# Nanobody mutations at a helix-and-loop site on a Schistosoma japonicum exonuclease-like protein

An arginine projects from a short helix of interferon-stimulated 20 kDa exonuclease-like 2, the *Schistosoma japonicum* protein targeted here by a nanobody. All structures and binding changes are computed, and none is measured. Numbering runs sequentially along each chain.

Target, possibly a single domain of the protein: MVGVGPENSNALGRISIVGYAGEVLCNITVKPEGEVCDYRTSWSGLREEDMLHAMPYPYVRKQVESIMHNRIVVGHMLENDFAVLNVKHPPHLVRDTGKVPYPKLLAGFPIQIPIGLRALTLRLFGISIQNAEHCSIEDARASMAIYRLVKNMWEADLLKTSQ

Starting nanobody: EVKLVESGGGLVQPGGSLRLSCAASGSISRFQLVGWYRQTPGKQRDLVADIFFDGGTIYGDSVKGRFTISRDNTKNTVYLQMNSLKPEDTAVYYCYGSDYDDKDYWGQGTQVTVSS

Folding the sequences together gives this model.
Amino acid sequence: MVGVGPENSNALGRISIVGYAGEVLCNITVKPEGEVCDYRTSWSGLREEDMLHAMPYPYVRKQVESIMHNRIVVGHMLENDFAVLNVKHPPHLVRDTGKVPYPKLLAGFPIQIPIGLRALTLRLFGISIQNAEHCSIEDARASMAIYRLVKNMWEADLLKTSQ
Amino acid sequence: EVKLVESGGGLVQPGGSLRLSCAASGSISRFQLVGWYRQTPGKQRDLVADIFFDGGTIYGDSVKGRFTISRDNTKNTVYLQMNSLKPEDTAVYYCYGSDYDDKDYWGQGTQVTVSS
Repeated sequence: MVGVGPENSNALGRISIVGYAGEVLCNITVKPEGEVCDYRTSWSGLREEDMLHAMPYPYVRKQVESIMHNRIVVGHMLENDFAVLNVKHPPHLVRDTGKVPYPKLLAGFPIQIPIGLRALTLRLFGISIQNAEHCSIEDARASMAIYRLVKNMWEADLLKTSQ
Repeated sequence: EVKLVESGGGLVQPGGSLRLSCAASGSISRFQLVGWYRQTPGKQRDLVADIFFDGGTIYGDSVKGRFTISRDNTKNTVYLQMNSLKPEDTAVYYCYGSDYDDKDYWGQGTQVTVSS
């Protein structure tokens, strides 16, 4: 079981994967296709100097697919991350904390309103993430922590609907 | 484009009080979360206080019991009441908002200095 925490933009600049206990399994800066004109450092957490060590996109995709193979993948609003990486993952092995009601119910939020990872983490744990620059390791750890908080209820419901 | 403009910063003696205001150029009811963060030179921005759309509040450990965040949706304004101020509260204070599309908005900052 791994948690994915890419940057919050539509363009993939860094991807991090953590294990169930929060241990870093992958933290790769991705070289986007084409020349980078604006790093958006205040929001993305990336700088031009970070791109000097960035890995090619096909290499990153292969590493991510290898880590995700036959594992439950945990994240928040994962569809964008999968689309940017151009990867597929079996739906029964996906746990998207942004697509289920359990974290919102525990946090006391209306289930029909989309709630961001920052707000959810702050409400549930009192921990502030993404204070100035988004950190993909921090995001991956937060998503995994939310999953672990609600997983007993969530997984029990999945077993009921399989009947 | 939504703009956040802070006011109310300045110089105050230890033990004193100060009230910060943050005016939004649009409705603050568009935000799932609004609040205040502070930064000293060479350090990351730290949580001071956040208030959720439903009225719930969260405070940084160092300000609990001394600071109070509130919002007035009719005035599109977020307030930070700072009491019992200490020299370590000296920082640039930033207004912050996160909308329901998870987009972040930051103000330009206002300086608060606590000094005898």

The arginine is target R118, which meets binder Y37 and Y96. Its helix also carries A119, L122 and R123 and is flanked by loops spanning G108 to G116 and S128 to H134. Every mutation is made in the binder and judged against the parent sequence, the best design so far.

## CDR2 and the F109 surface

Grafting F53L onto the parent sequence is predicted to loosen its grip on the target. The CDR2 phenylalanine rests on target F109 and P110, whereas the mutant has no reliable pose. Leucine probably lacks the flat face that suits these rings, and the mutation is dropped.

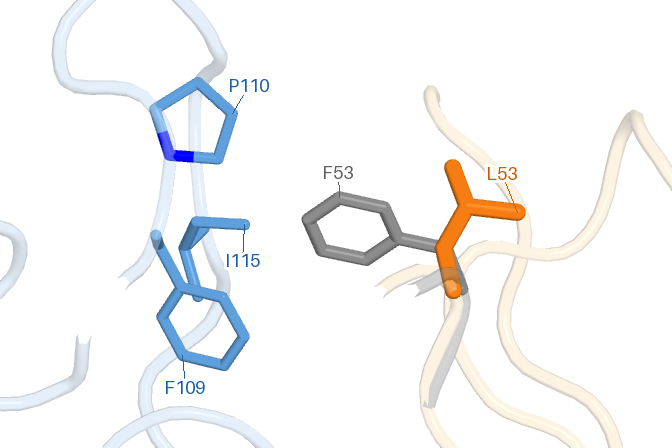
F53L, overlaid on the parent pose near target F109, P110 and I115, with the old side chain gray, the new one orange and target residues blue. In every panel, a dashed line is a polar contact in that particular model; only those that persist from model to model count as bonds in the text.

Following F52L, the complex shows impaired predicted binding. Binder F52 bridges target F109 and helix residues A119, L122 and R123. The discarded mutant cannot be placed with confidence, suggesting that a smaller hydrophobe fails to fill this space.

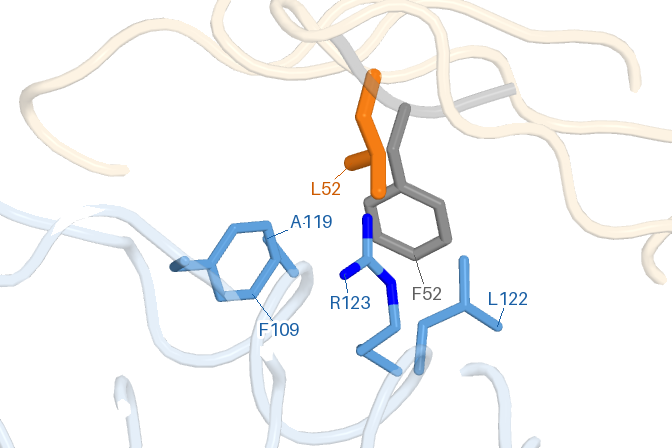
F52L beside target F109, A119, L122 and R123.

## CDR3 along the target loops

Y100H strengthens predicted binding and enters the parent sequence. Tyrosine lies against target I113, while histidine moves to P114 and forms a backbone-to-backbone hydrogen bond with G116. Binder Q32 gains a hydrogen bond to the P114 backbone and packing on I115, and binder D102 reaches L117, although framework R45 loses its bond to target N131. The smaller ring may let both binder loops settle closer.

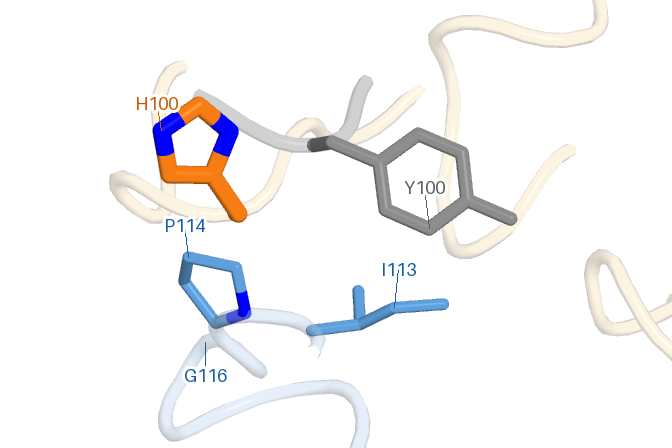
Y100H beside target I113, P114 and G116.

Adding D104S is expected to improve the grip, and it is retained. In the current parent, this CDR3 aspartate only grazes target R118 and Q130, and serine is similarly peripheral to Q130 and H134. Binder D102, however, gains packing on Q130 and a backbone hydrogen bond to H134, while framework W106 shifts from target W43 to N131. Removing a nearby negative charge may help D102 seat itself.

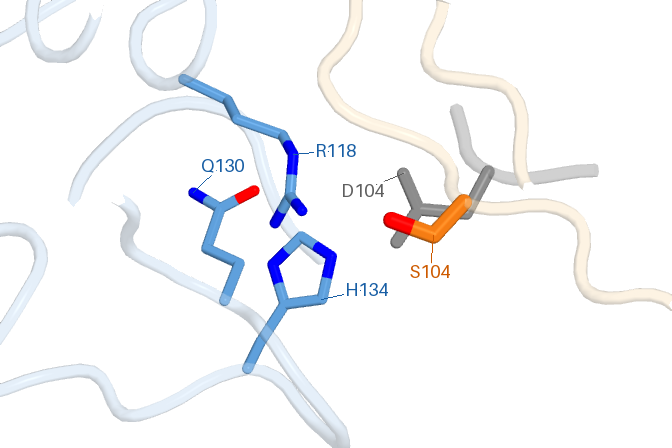
D104S near target R118, Q130 and H134.

Following H100F, modelled binding is severely impaired, so histidine stays. Phenylalanine leaves target P114 for I113 and I115. Binder Q32 gains A119 but loses P114 and I115, and binder L33 loses R118. Both tyrosine and phenylalanine lie on I113, suggesting that a six-membered ring here holds CDR1 away from the target loop.

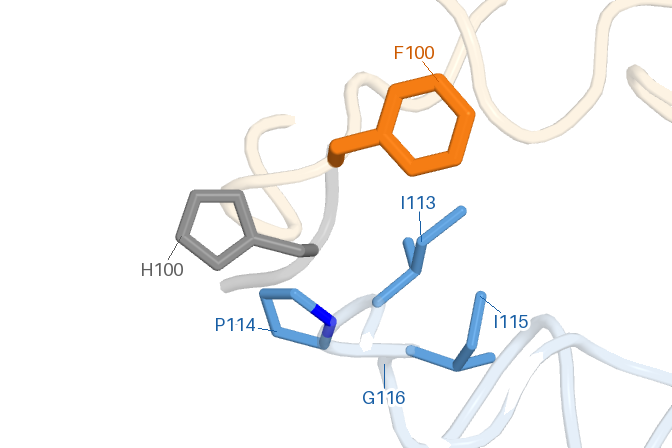
H100F beside target I113, P114, I115 and G116.

## The helix and its approaches

Together, F52V, F53L and S98V greatly weaken predicted binding and are rejected. The parent's phenylalanines cover the helix and the loop from F109 to I115, while CDR3 S98 skims target R118. No dependable pose emerges. F53L is unfavorable alone, but each mutation's share is unknown.

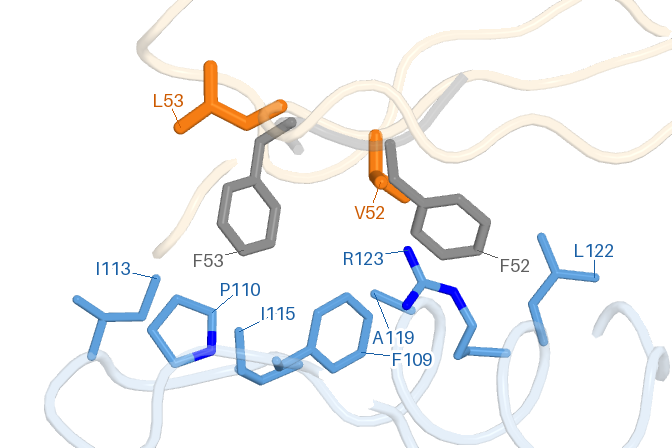
F52V and F53L, overlaid on the parent pose near target F109, I115, L122 and R123.

Grafting D102E onto the parent loosens its computed grip, and aspartate is kept. Both CDR3 acids contact target G116 and L117 and hydrogen-bond to the L117 and R118 backbone, plausibly capping the start of the helix. Glutamate loses the Q130 packing and the backbone bond to H134. Its extra methylene apparently prevents it from engaging helix and loop together.

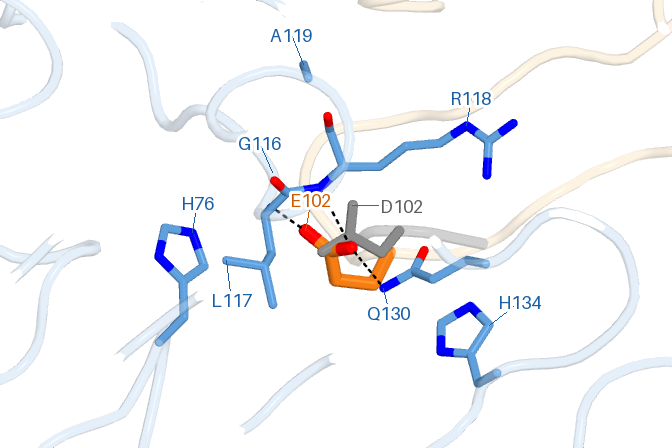
D102E among target G116, L117, R118, Q130 and H134.

With S98Q, the complex shows a large predicted loss of binding, and the parent stands. Serine makes only marginal contact with target R118, and the mutant has no convincing pose. Glutamine may simply need more room than is available.

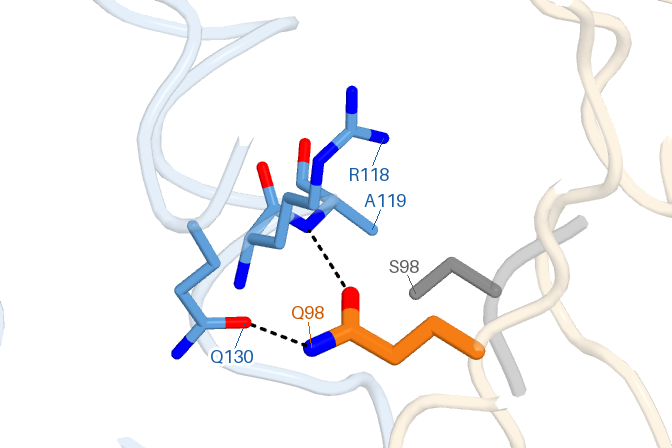
S98Q near target R118, A119 and Q130.

F52N, F53Y and I58R together weaken modelled binding sharply and are set aside. The original CDR2 residues form a nonpolar patch, with I58 against target L122. All the replacements add polarity, which probably suits this surface poorly, but the mutant's placement is uncertain and no single cause is isolated.

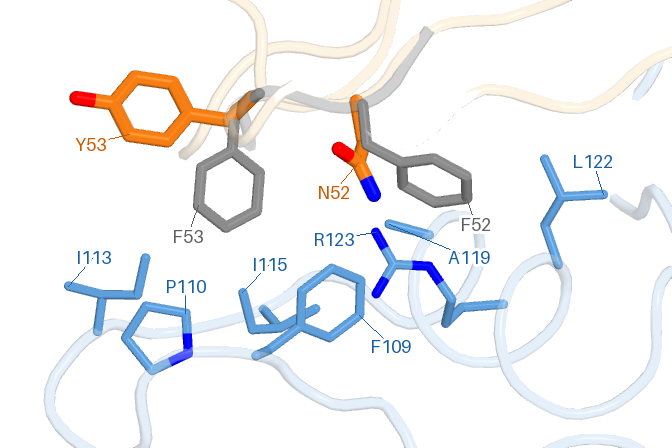
F52N and F53Y, overlaid on the parent pose near target F109, P110, L122 and R123.

Introducing Q32W is predicted to loosen the grip markedly, and it is not kept. The CDR1 glutamine hydrogen-bonds to the backbone of target P114 and G116 and lies against I115. Tryptophan yields no trustworthy pose, probably because its bulky ring cannot reproduce the amide's bonds.

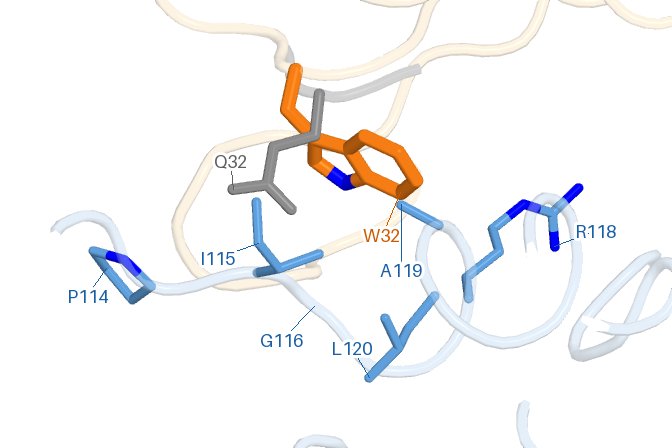
Q32W, overlaid on the parent pose near target P114, I115, G116 and A119.

Following G56A, predicted binding is essentially unchanged, and the parent retains glycine. Either residue only brushes target R123 from the edge of CDR2, so the added methyl appears to matter little.

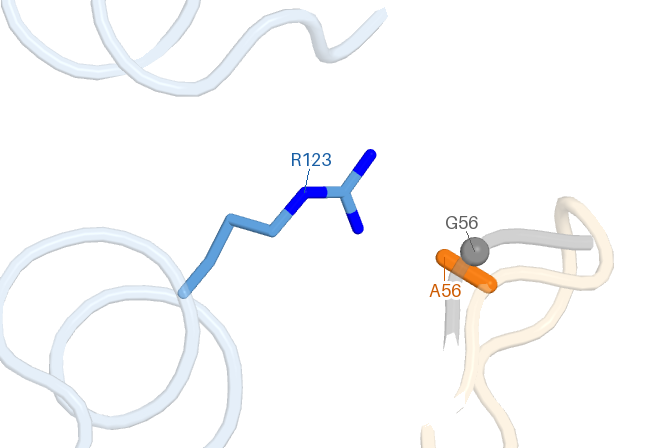
G56A near target R123.

S98R greatly weakens computed binding and is discarded. Serine's slight contact with target R118 gives way to an unreliable pose. Charge repulsion may contribute, but neutral glutamine is also unfavorable, making size the simpler explanation.

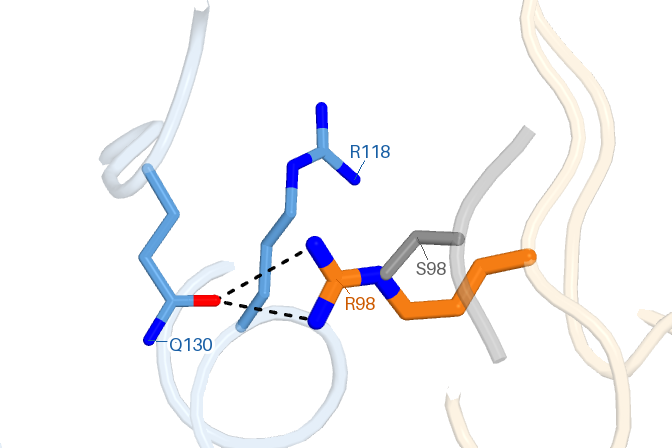
S98R near target R118 and Q130.

## Polar and nonpolar contacts around R118 and R123

Grafting F52V, D54F and H100Y onto the parent is expected to loosen its grip substantially, and none is adopted. The mutations remove the ring against the helix, the acid paired with target R123 and the histidine on P114. The mutant has no credible pose, and these losses cannot be separated.

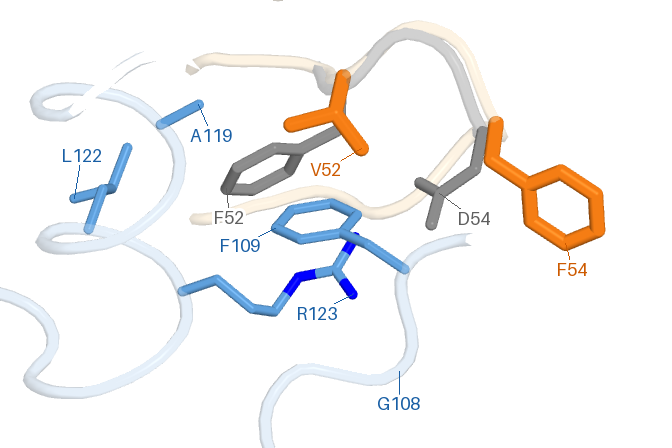
F52V and D54F, overlaid on the parent pose near target F109, A119, L122 and R123.

Following L33F, F52K and Y96D, modelled binding is heavily impaired, leaving the parent in place. In CDR1, F33 keeps leucine's contacts with target R118, A119 and L122. Binder K52 retains F109 and R123 and hydrogen-bonds to the G108 backbone, but gives up A119 and L122. In CDR3, D96 replaces tyrosine's packing and hydrogen bond with a salt bridge to R118. The R123 salt bridge passes from binder D54 to D50, and binder F53 loses I115. The new polar contacts seem not to repay the lost packing, though no mutation is isolated.

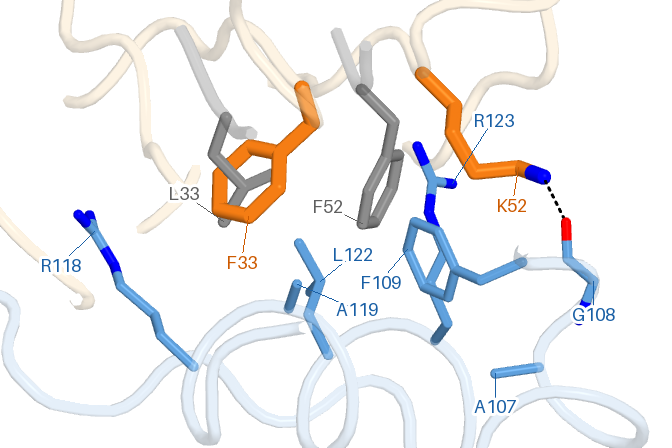
L33F and F52K among target G108, F109, R118, A119, L122 and R123.

D54S strongly weakens predicted binding and is dropped. The CDR2 aspartate forms a salt bridge with target R123, which neutral serine cannot replace. The mutant's pose is unreliable, consistent with this ion pair anchoring the loop.

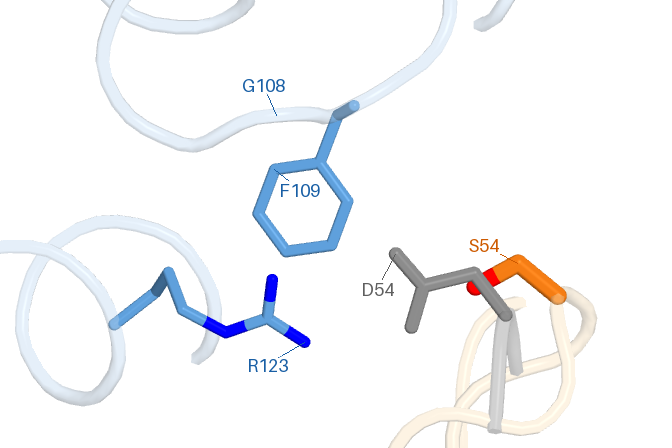
D54S near target G108, F109 and R123.

## CDR3 and CDR1 at the start of the helix

Combining D101N, D102S and S104D is predicted to loosen the grip considerably, and the set is rejected. Binder D101 has no consistent target contact and S104 is peripheral, but D102 links the helix backbone to target Q130 and H134. No reliable pose results. Losing that aspartate is a plausible cause, although the mutant also reverses the favorable D104S.

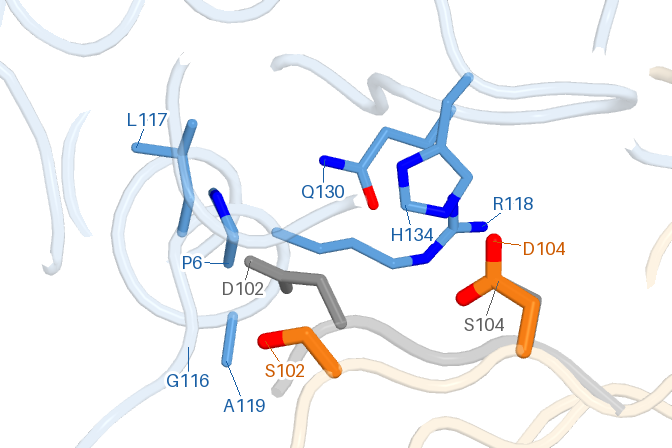
D102S and S104D, overlaid on the parent pose near target L117, R118, Q130 and H134.

Following R30I, Q32N and V34M in CDR1, the complex shows improved predicted binding, and all are carried forward. Positions 30 and 34 make no consistent target contact before or after. Binder N32 preserves glutamine's bonds to the P114 and G116 backbone and its I115 packing, and adds A119. Binder H100 gains I115, while L33 loses A119 and W106 loses N131. The shorter amide may fit more snugly, but credit belongs to the set.

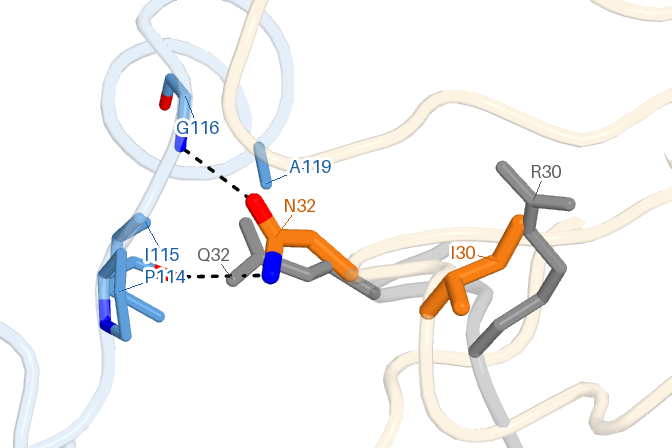
Q32N and R30I with target P114, I115, G116 and A119.

## What the target favors

The best design overall is: EVKLVESGGGLVQPGGSLRLSCAASGSISIFNLMGWYRQTPGKQRDLVADIFFDGGTIYGDSVKGRFTISRDNTKNTVYLQMNSLKPEDTAVYYCYGSDHDDKSYWGQGTQVTVSS

It carries R30I, Q32N, V34M, Y100H and D104S. Its predicted binding is far better than that of the starting nanobody, with moderate confidence in the modelled interface.

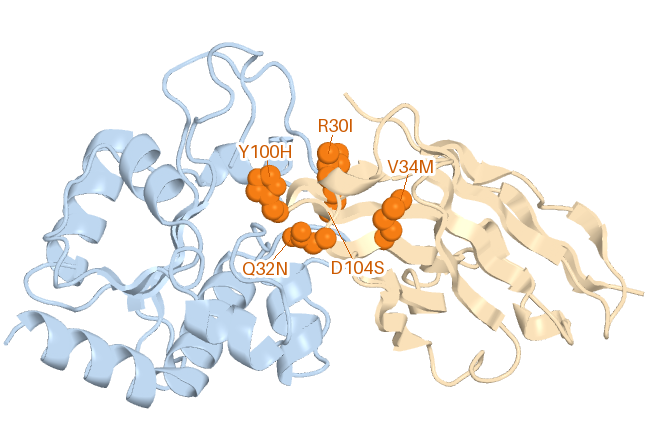
The final complex, with the target pale blue, the binder pale orange and side chains differing from the start as orange spheres.

The predictions favor phenylalanines at binder positions 52 and 53, covering target F109, its loop and the helix face, with L33 and I58 also against L122. They favor aspartate at 54 to pair with R123, and aspartate at 102 to join the L117 and R118 backbone to the H134 loop. An amide at 32 and histidine at 100 suit the stretch from P114 to G116, while serine is preferred at 98 and 104. Binder Y37 and Y96 meet R118, although neither is tested alone.

The changes to avoid, according to the predictions, are leucine in place of either CDR2 phenylalanine, loss of the charge at 54, a longer acid at 102, long side chains at 98, and large aromatic rings at 32 or 100.